Side-chain replacements in a minibinder against a Cystobacterineae response regulatory domain

Target, a response regulatory domain-containing protein from Cystobacterineae: MLSPIVLISDDEPLVVSALAREARRTGLASVADTTSRHVLELARQHRPAVIILDIHQREDGRDLLARLKQDPETRECKVVILSGVEDQFTRHVCFELGADAYEVKPFDHTFMTRVARMAGLLALSAQGPAASGA

Starting binder, 90 residues: RLRQEYDPDRGRLRVDGREYDLRDIPGPVSDRIFRNHDGYIVRLRVYRRGDRLIVVIYSFPRDDPNPYDDRYARDVYLIPIDRDGRYYRQ

This is the structural model for those sequences.
């Protein structure tokens, strides 16, 4: 059985490295694009279950989101926006464009577990306790 | 406050006196920046999503050196336009 793929689109190499490490820890394979220029190409090629998409990079993440959700080959991919700031207007715009979730940097250790669940992996508790308060 | 009007019969959006033909946008994403008659900068982004258009309008202070950084927008507007040309009041 092949692991679900997460595509990581973020122009900060340290963020990509951290997300890739967290993806491996939770049972996801990952593919990354630090340039924002190949997101649609990689999504068509790899058919990732989830795309983690930064907003402020060379290609605007909202533009990429709109294109991903418009393309029949990629619109089934779930898109998680990972933003540097909490902004209700931008959050609302992203959901209007078809985002499946909106998260704010910095991310904690539970973030990739939520992504893995979105990708169809069940109950990944290999990294210690789920700190769920209910 | 920006004034915006949408004429669904003609497919035209008016933003503070400037008019845009939404039937004639160049692709799935359109991004235009202009200076308003009051001197502040307006950024108009139009997205296609299925049969809908999602219009996002930002305004920026006069002389803003980076009018594409929406984190510093002074005013923001979201106008979803459905396939029948209706939009939601905000």
């Amino acid at each position: 059985m092949l692991s679900p793929i997460v595509l990581i689109s973020d122009d900060e190499p340290l963020v990509v490295s951290a997300l890739a490490r967290e993806a491996r820890r939770t049972g996801l394979a990952s593919v990354a694009d630090t340039t924002s220029r190949h997101v649609l190409e990689l999504a068509r090629q790899h058919r990732p279950a989830v795309i983690i998409l930064d907003i402020h990079q060379r290609e605007d993440g909202r533009d990429l989101l709109a294109r991903l959700k418009q393309d029949p080959e990629t619109r089934e991919c779930k898109v998680v926006i990972l933003s540097g700031v909490e902004d209700q207007f931008t959050r609302h715009v992203c959901f209007e464009l078809g985002a499946d979730a909106y998260e704010v940097k910095p991310f904690d250790h539970t973030f990739m577990t939520r992504v893995a669940r979105m990708a169809g992996l069940l109950a990944l508790s290999a990294q210690g306790p789920a700190a769920s308060g209910a | 406050r920006l004034r915006q009007e949408y004429d669904p019969d003609r497919g035209r959006l008016r933003v503070d006196g400037r008019e845009y033909d939404l039937r004639d946008i160049p692709g799935p994403v359109s991004d235009r920046i202009f200076r308003n008659h009051d001197g502040y900068i307006v950024r108009l982004r139009v997205y296609r999503r299925g049969d809908r258009l999602i219009v996002v309008i930002y305004s920026f202070p006069r002389d803003d050196p980076n009018p594409y950084d929406d984190r510093y927008a002074r005013d923001v507007y979201l106008i979803p336009i459905d396939r029948d040309g209706r939009y939601y009041r905000q």

The site lay mainly on target helices, with hydrophobic F89, V93 and L97 flanked by R62, D63, H92 and E96, and H56 in a nearby loop. The binder faced it chiefly with its strands. All structures were computed, and all binding outcomes were predictions drawn from them. Each variant was compared with the parent, the best design up to that point.

The first variant combined V29L and R45H. Binder V29 had rested against target D63, and R45 had formed a salt bridge with it. This variant was predicted to bind much more loosely, and no reliable pose emerged. The replacements may have disturbed the fit around D63, but their effects could not be separated.

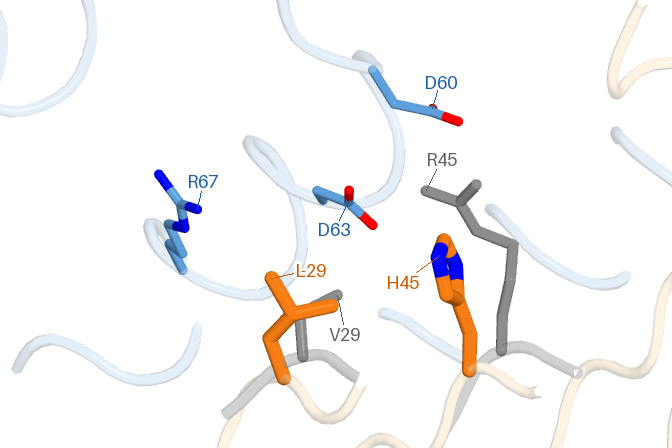
V29L and R45H with target D60, D63 and R67, showing old side chains in gray, new ones in orange and target residues in blue. Dashes in these pictures mark polar contacts in a single prediction; only those that persist from model to model count as bonds in the text.

Next came R45M, I54G and L78F. Binder R45 had paired with target D63, I54 had touched E96 and L97, and L78 had touched F89, H92 and V93. The variant's predicted engagement with the target faded sharply, leaving its placement uncertain. Glycine removes packing surface and tends to destabilize strands, while phenylalanine demands more room, so several causes were plausible.

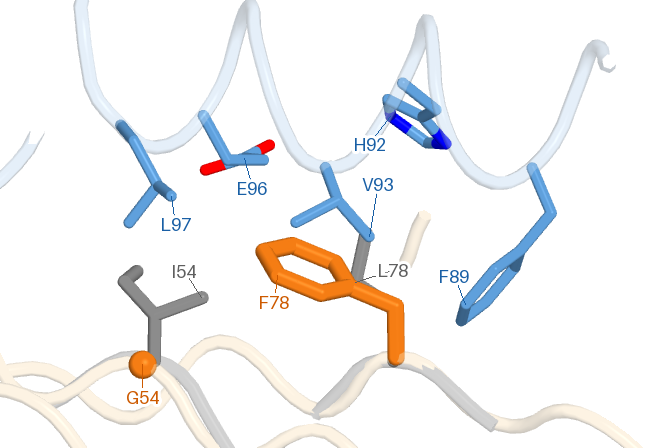
L78F and I54G, laid onto the parent's pose, with target F89, H92, V93, E96 and L97.

R48F and R49H changed adjacent strand positions. Binder R48 had only grazed target Q70, whereas R49 had hydrogen-bonded to the E96 backbone and leaned on L97. Introducing the pair brought a steep decline in predicted binding, with no dependable pose. Histidine may have been too short to reach that backbone, although R48F could also have contributed.

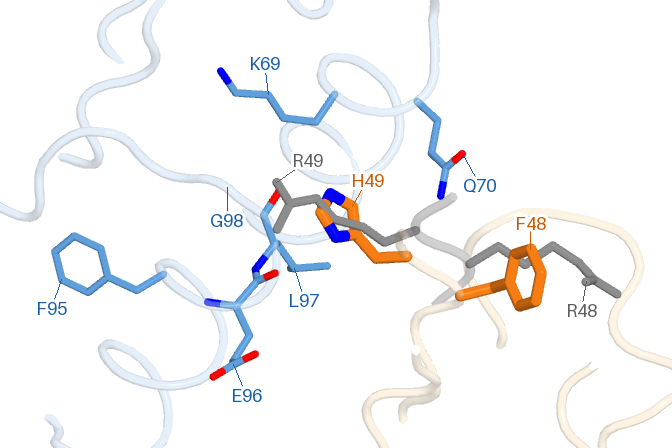
R49H and R48F with target Q70, E96, L97 and neighbors.

V76A trimmed a binder strand residue that lay against target F89. Once it was made, the modelled interaction was strengthened, and this variant became the parent. Alanine still touched F89. Perhaps branched valine had fitted awkwardly beside the ring, but the contacts did not explain the gain.

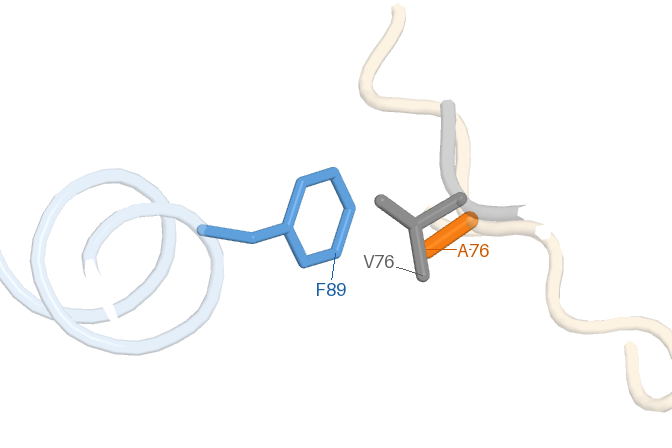
V76A with target F89.

Y47R replaced a binder tyrosine that contacted target R62, D63, A66 and L97 and hydrogen-bonded to D63. With this replacement, predicted affinity fell a long way, and the binder found no convincing placement. Arginine probably could not reproduce the ring's broad packing, and its charge may have been unwelcome near target R62.

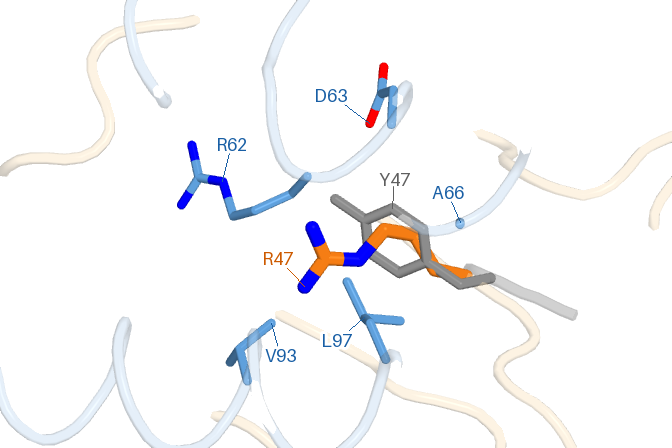
Y47R, laid onto the parent's pose, with target R62, D63, A66, V93 and L97.

I54A was paired with A76V. Binder I54 had covered target E96 and L97, and A76 had touched F89. This variant was expected to bind far more loosely, and its pose was unresolved. Restoring valine undid the earlier gain, but valine had been compatible with a defined pose at the start, which suggested that shortening I54 also cost useful packing.

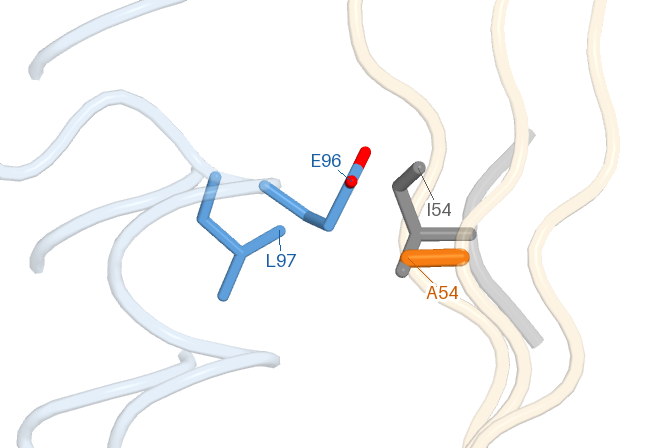
I54A with target E96 and L97.

A76F and L78I altered one binder strand, where A76 met target F89 and L78 met F89, H92 and V93. Engagement with the target faded markedly in the prediction. F76 still touched F89, while I78 kept leucine's partners and added E96. A bulky ring or the altered branching may have spoiled the fit even though the contacts survived.

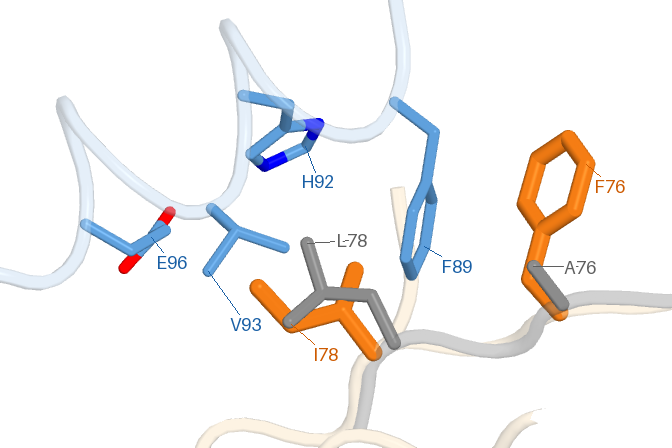
L78I and A76F with target F89, H92, V93 and E96.

P28A and A76L followed. Binder P28, in a loop, had brushed target R67 and Q70, and A76 had sat against F89. Together they gave a decline in predicted binding. A28 settled against R67 and Q70, L76 retained F89, and binder R48 and R49 gained contact with target Q70 and G98, respectively. A more flexible loop or leucine's shape may have outweighed these additions.

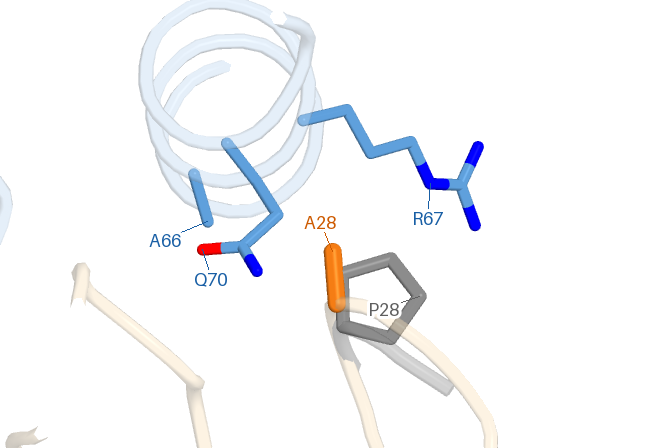
P28A with target A66, R67 and Q70.

D31S and P80V both fell in strands. Binder D31 had no lasting target contact, and P80 had touched target E96. With both made, the computed interaction was strengthened, and they were carried forward. S31 stayed clear of the target, V80 still touched E96, and binder D70 gained a hydrogen bond to target H56. Valine suits strands better than proline, a possible reason, though neither replacement was tested alone.

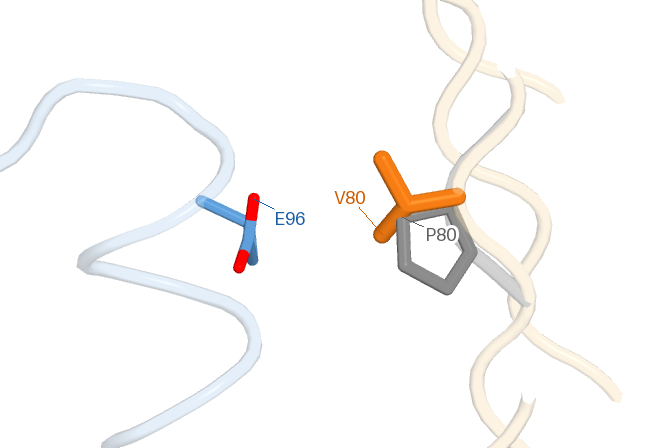
P80V with target E96.

D24R, in a loop, and I79L, in a strand, changed binder residues that had made no persistent contact with the target. Predicted affinity climbed, and this variant became the parent. Neither new side chain engaged the target, but binder Y88 gained a hydrogen bond to target H92 while L78 lost contact with V93. Any benefit was presumably indirect.

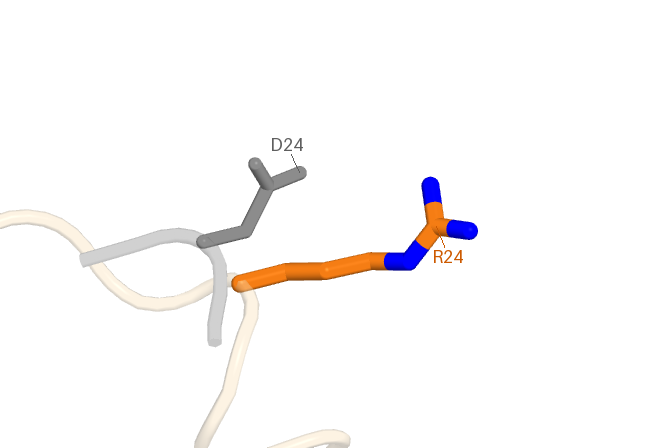
D24R, with no target residue close enough to be drawn.

Another variant joined R45L, D64V and A76Q. Binder R45 had formed the salt bridge with target D63, loop residue D64 had no regular partner on the target, and A76 had touched F89. It was predicted to bind more tightly, and all three replacements were kept. L45 and V64 made no sustained target contact, Q76 met F89, and binder Y88 now also lay against target H92. No single replacement could be credited, but the salt bridge was dispensable here, and position 76 could hold more than a small side chain.

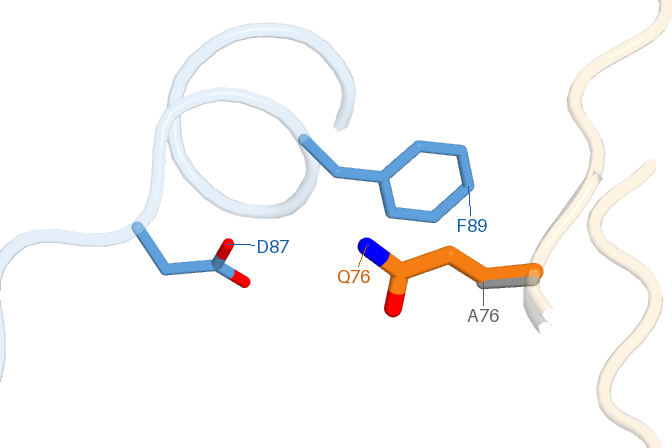
A76Q with target D87 and F89.

D70S was combined with Q76Y. Binder D70, in a loop, had hydrogen-bonded to target H56 and formed a salt bridge with R62, despite the like charges of D60 and D87 nearby. Q76 had touched target F89. The variant's modelled engagement faded greatly. S70 merely skimmed target H56, R62 and T90, Y76 kept F89, and binder Y88 lost target H92. New links from binder R43 to target D60 and from R48 to Q70 did not compensate. Losing aspartate's polar anchoring or adding the ring could have been responsible.

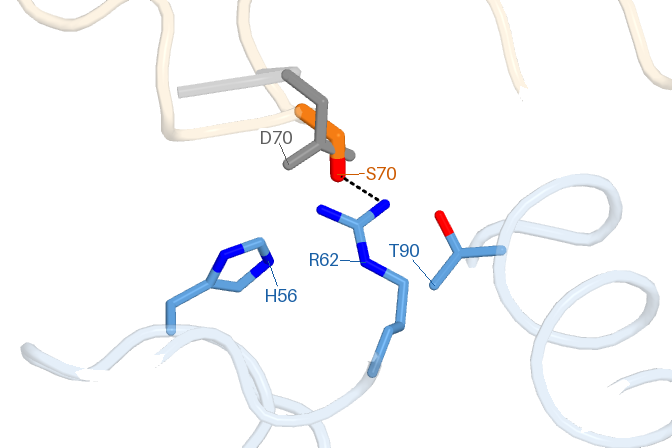
D70S with target H56, R62 and T90.

The same D70S and Q76Y were then tried with R71Y, at a binder loop arginine that had rested on target H56. Introducing all three produced a large decline in predicted binding. S70 hydrogen-bonded to target R62, Y71 touched H56 and Y76 touched F89, but binder P28 and V29 lost target R67 and D63, respectively. Neutral serine may have been a poor substitute for the charge pair, although Y76 again clouded the interpretation.

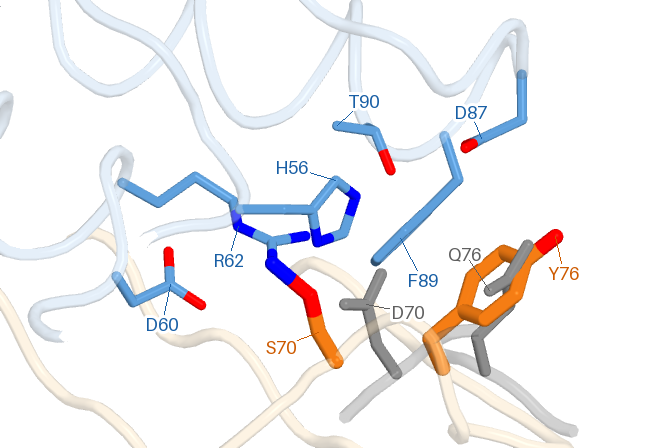
D70S and Q76Y with target H56, R62, F89 and neighbors.

V56E changed a binder strand residue that sat against target F89 and V93. Once it was made, the predicted interaction was severely undermined, and no trustworthy pose remained. Burying a carboxylate against these hydrophobic residues probably cost hydration without offering a charge partner.

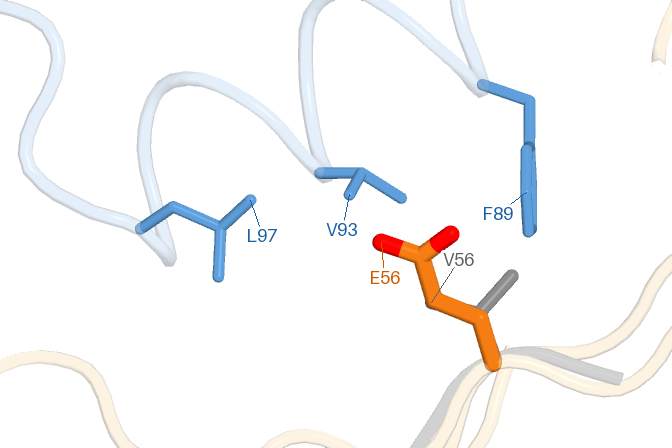
V56E, laid onto the parent's pose, with target F89, V93 and L97.

Y47D revisited the binder tyrosine that spanned target R62, D63, A66 and L97. Here computed affinity dropped steeply. D47 kept A66 and L97 and hydrogen-bonded to target Q70, but lost R62 and D63. Binder V29 shifted its contacts, and R49 lost its bond to the target E96 backbone. Since both charges fared badly at 47, the ring's packing and its hydroxyl were probably what mattered.

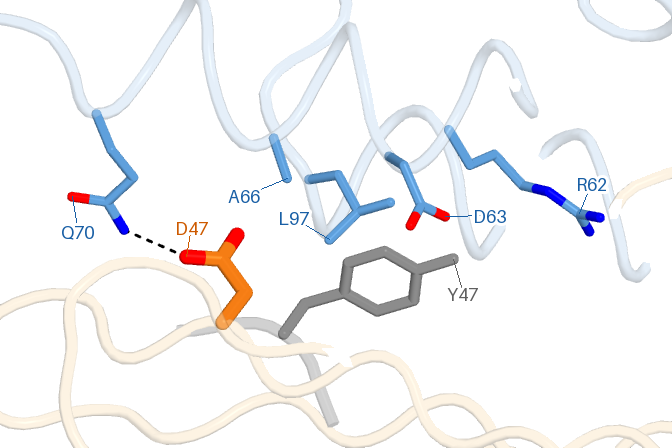
Y47D with target R62, D63, A66, Q70 and L97.

Y77F, L78V and Y88D were made together. Binder Y77 had lightly touched target F89, L78 had met F89 and H92, and Y88 had lain against H92 while hydrogen-bonding to it and to E96. This variant was predicted to bind much more loosely. F77 remained marginal, V78 exchanged H92 for V93, and D88 made no lasting contact. Losing the hold on target H92 was a likely cause, shared between positions 78 and 88.

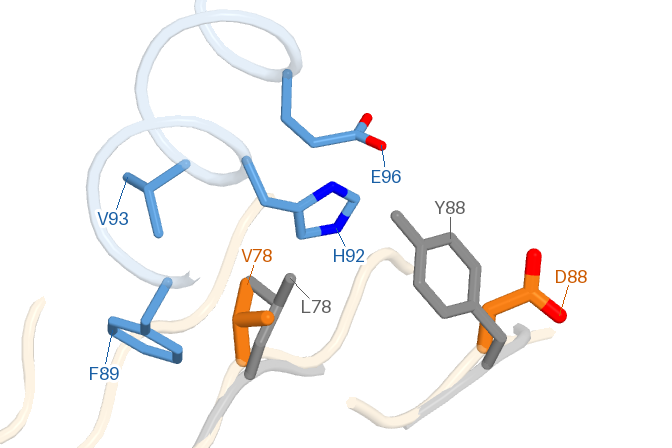
L78V and Y88D with target F89, H92, V93 and E96.

The best design overall carried D24R, D31S, R45L, D64V, V76Q, I79L and P80V. It was predicted to bind far better than the start, with a confidently modelled interface.

Its sequence: RLRQEYDPDRGRLRVDGREYDLRRIPGPVSSRIFRNHDGYIVRLLVYRRGDRLIVVIYSFPRDVPNPYDDRYARDQYLLVIDRDGRYYRQ

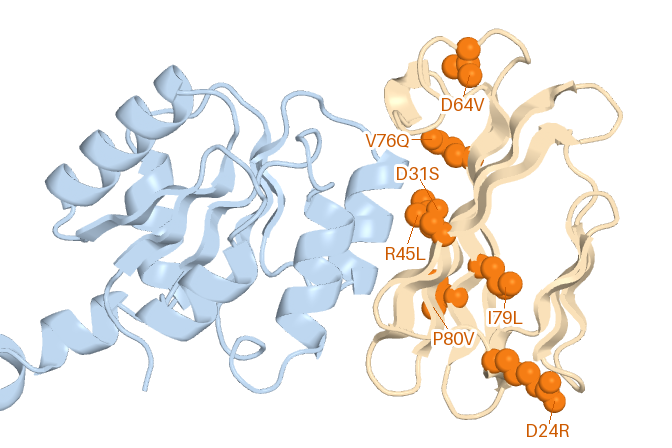
The final complex, with the target in pale blue, the binder in pale orange and side chains differing from the start as orange spheres.

The predictions favored a tyrosine at binder position 47, spanning target R62, D63, A66 and L97, and hydrophobic V56 against F89 and V93. Single replacements argued against either charge at 47 and against glutamate at 56. Evidence from combined replacements, and so less certain, supported I54 over target L97 and L78 against F89 and H92.

Around this core, the favored design used binder R49 to reach the target E96 backbone, R52 to pair with its side chain, D70 to engage H56 and R62, and Y88 to hold H92 and E96. Position 76, beside target F89, accepted alanine or glutamine, whereas every variant with leucine or an aromatic ring there fared worse, always alongside other changes. The predictions thus favored keeping the hydrophobic center and its polar anchors, and avoiding a shortened residue at 54, buried charge, or a ring at 76.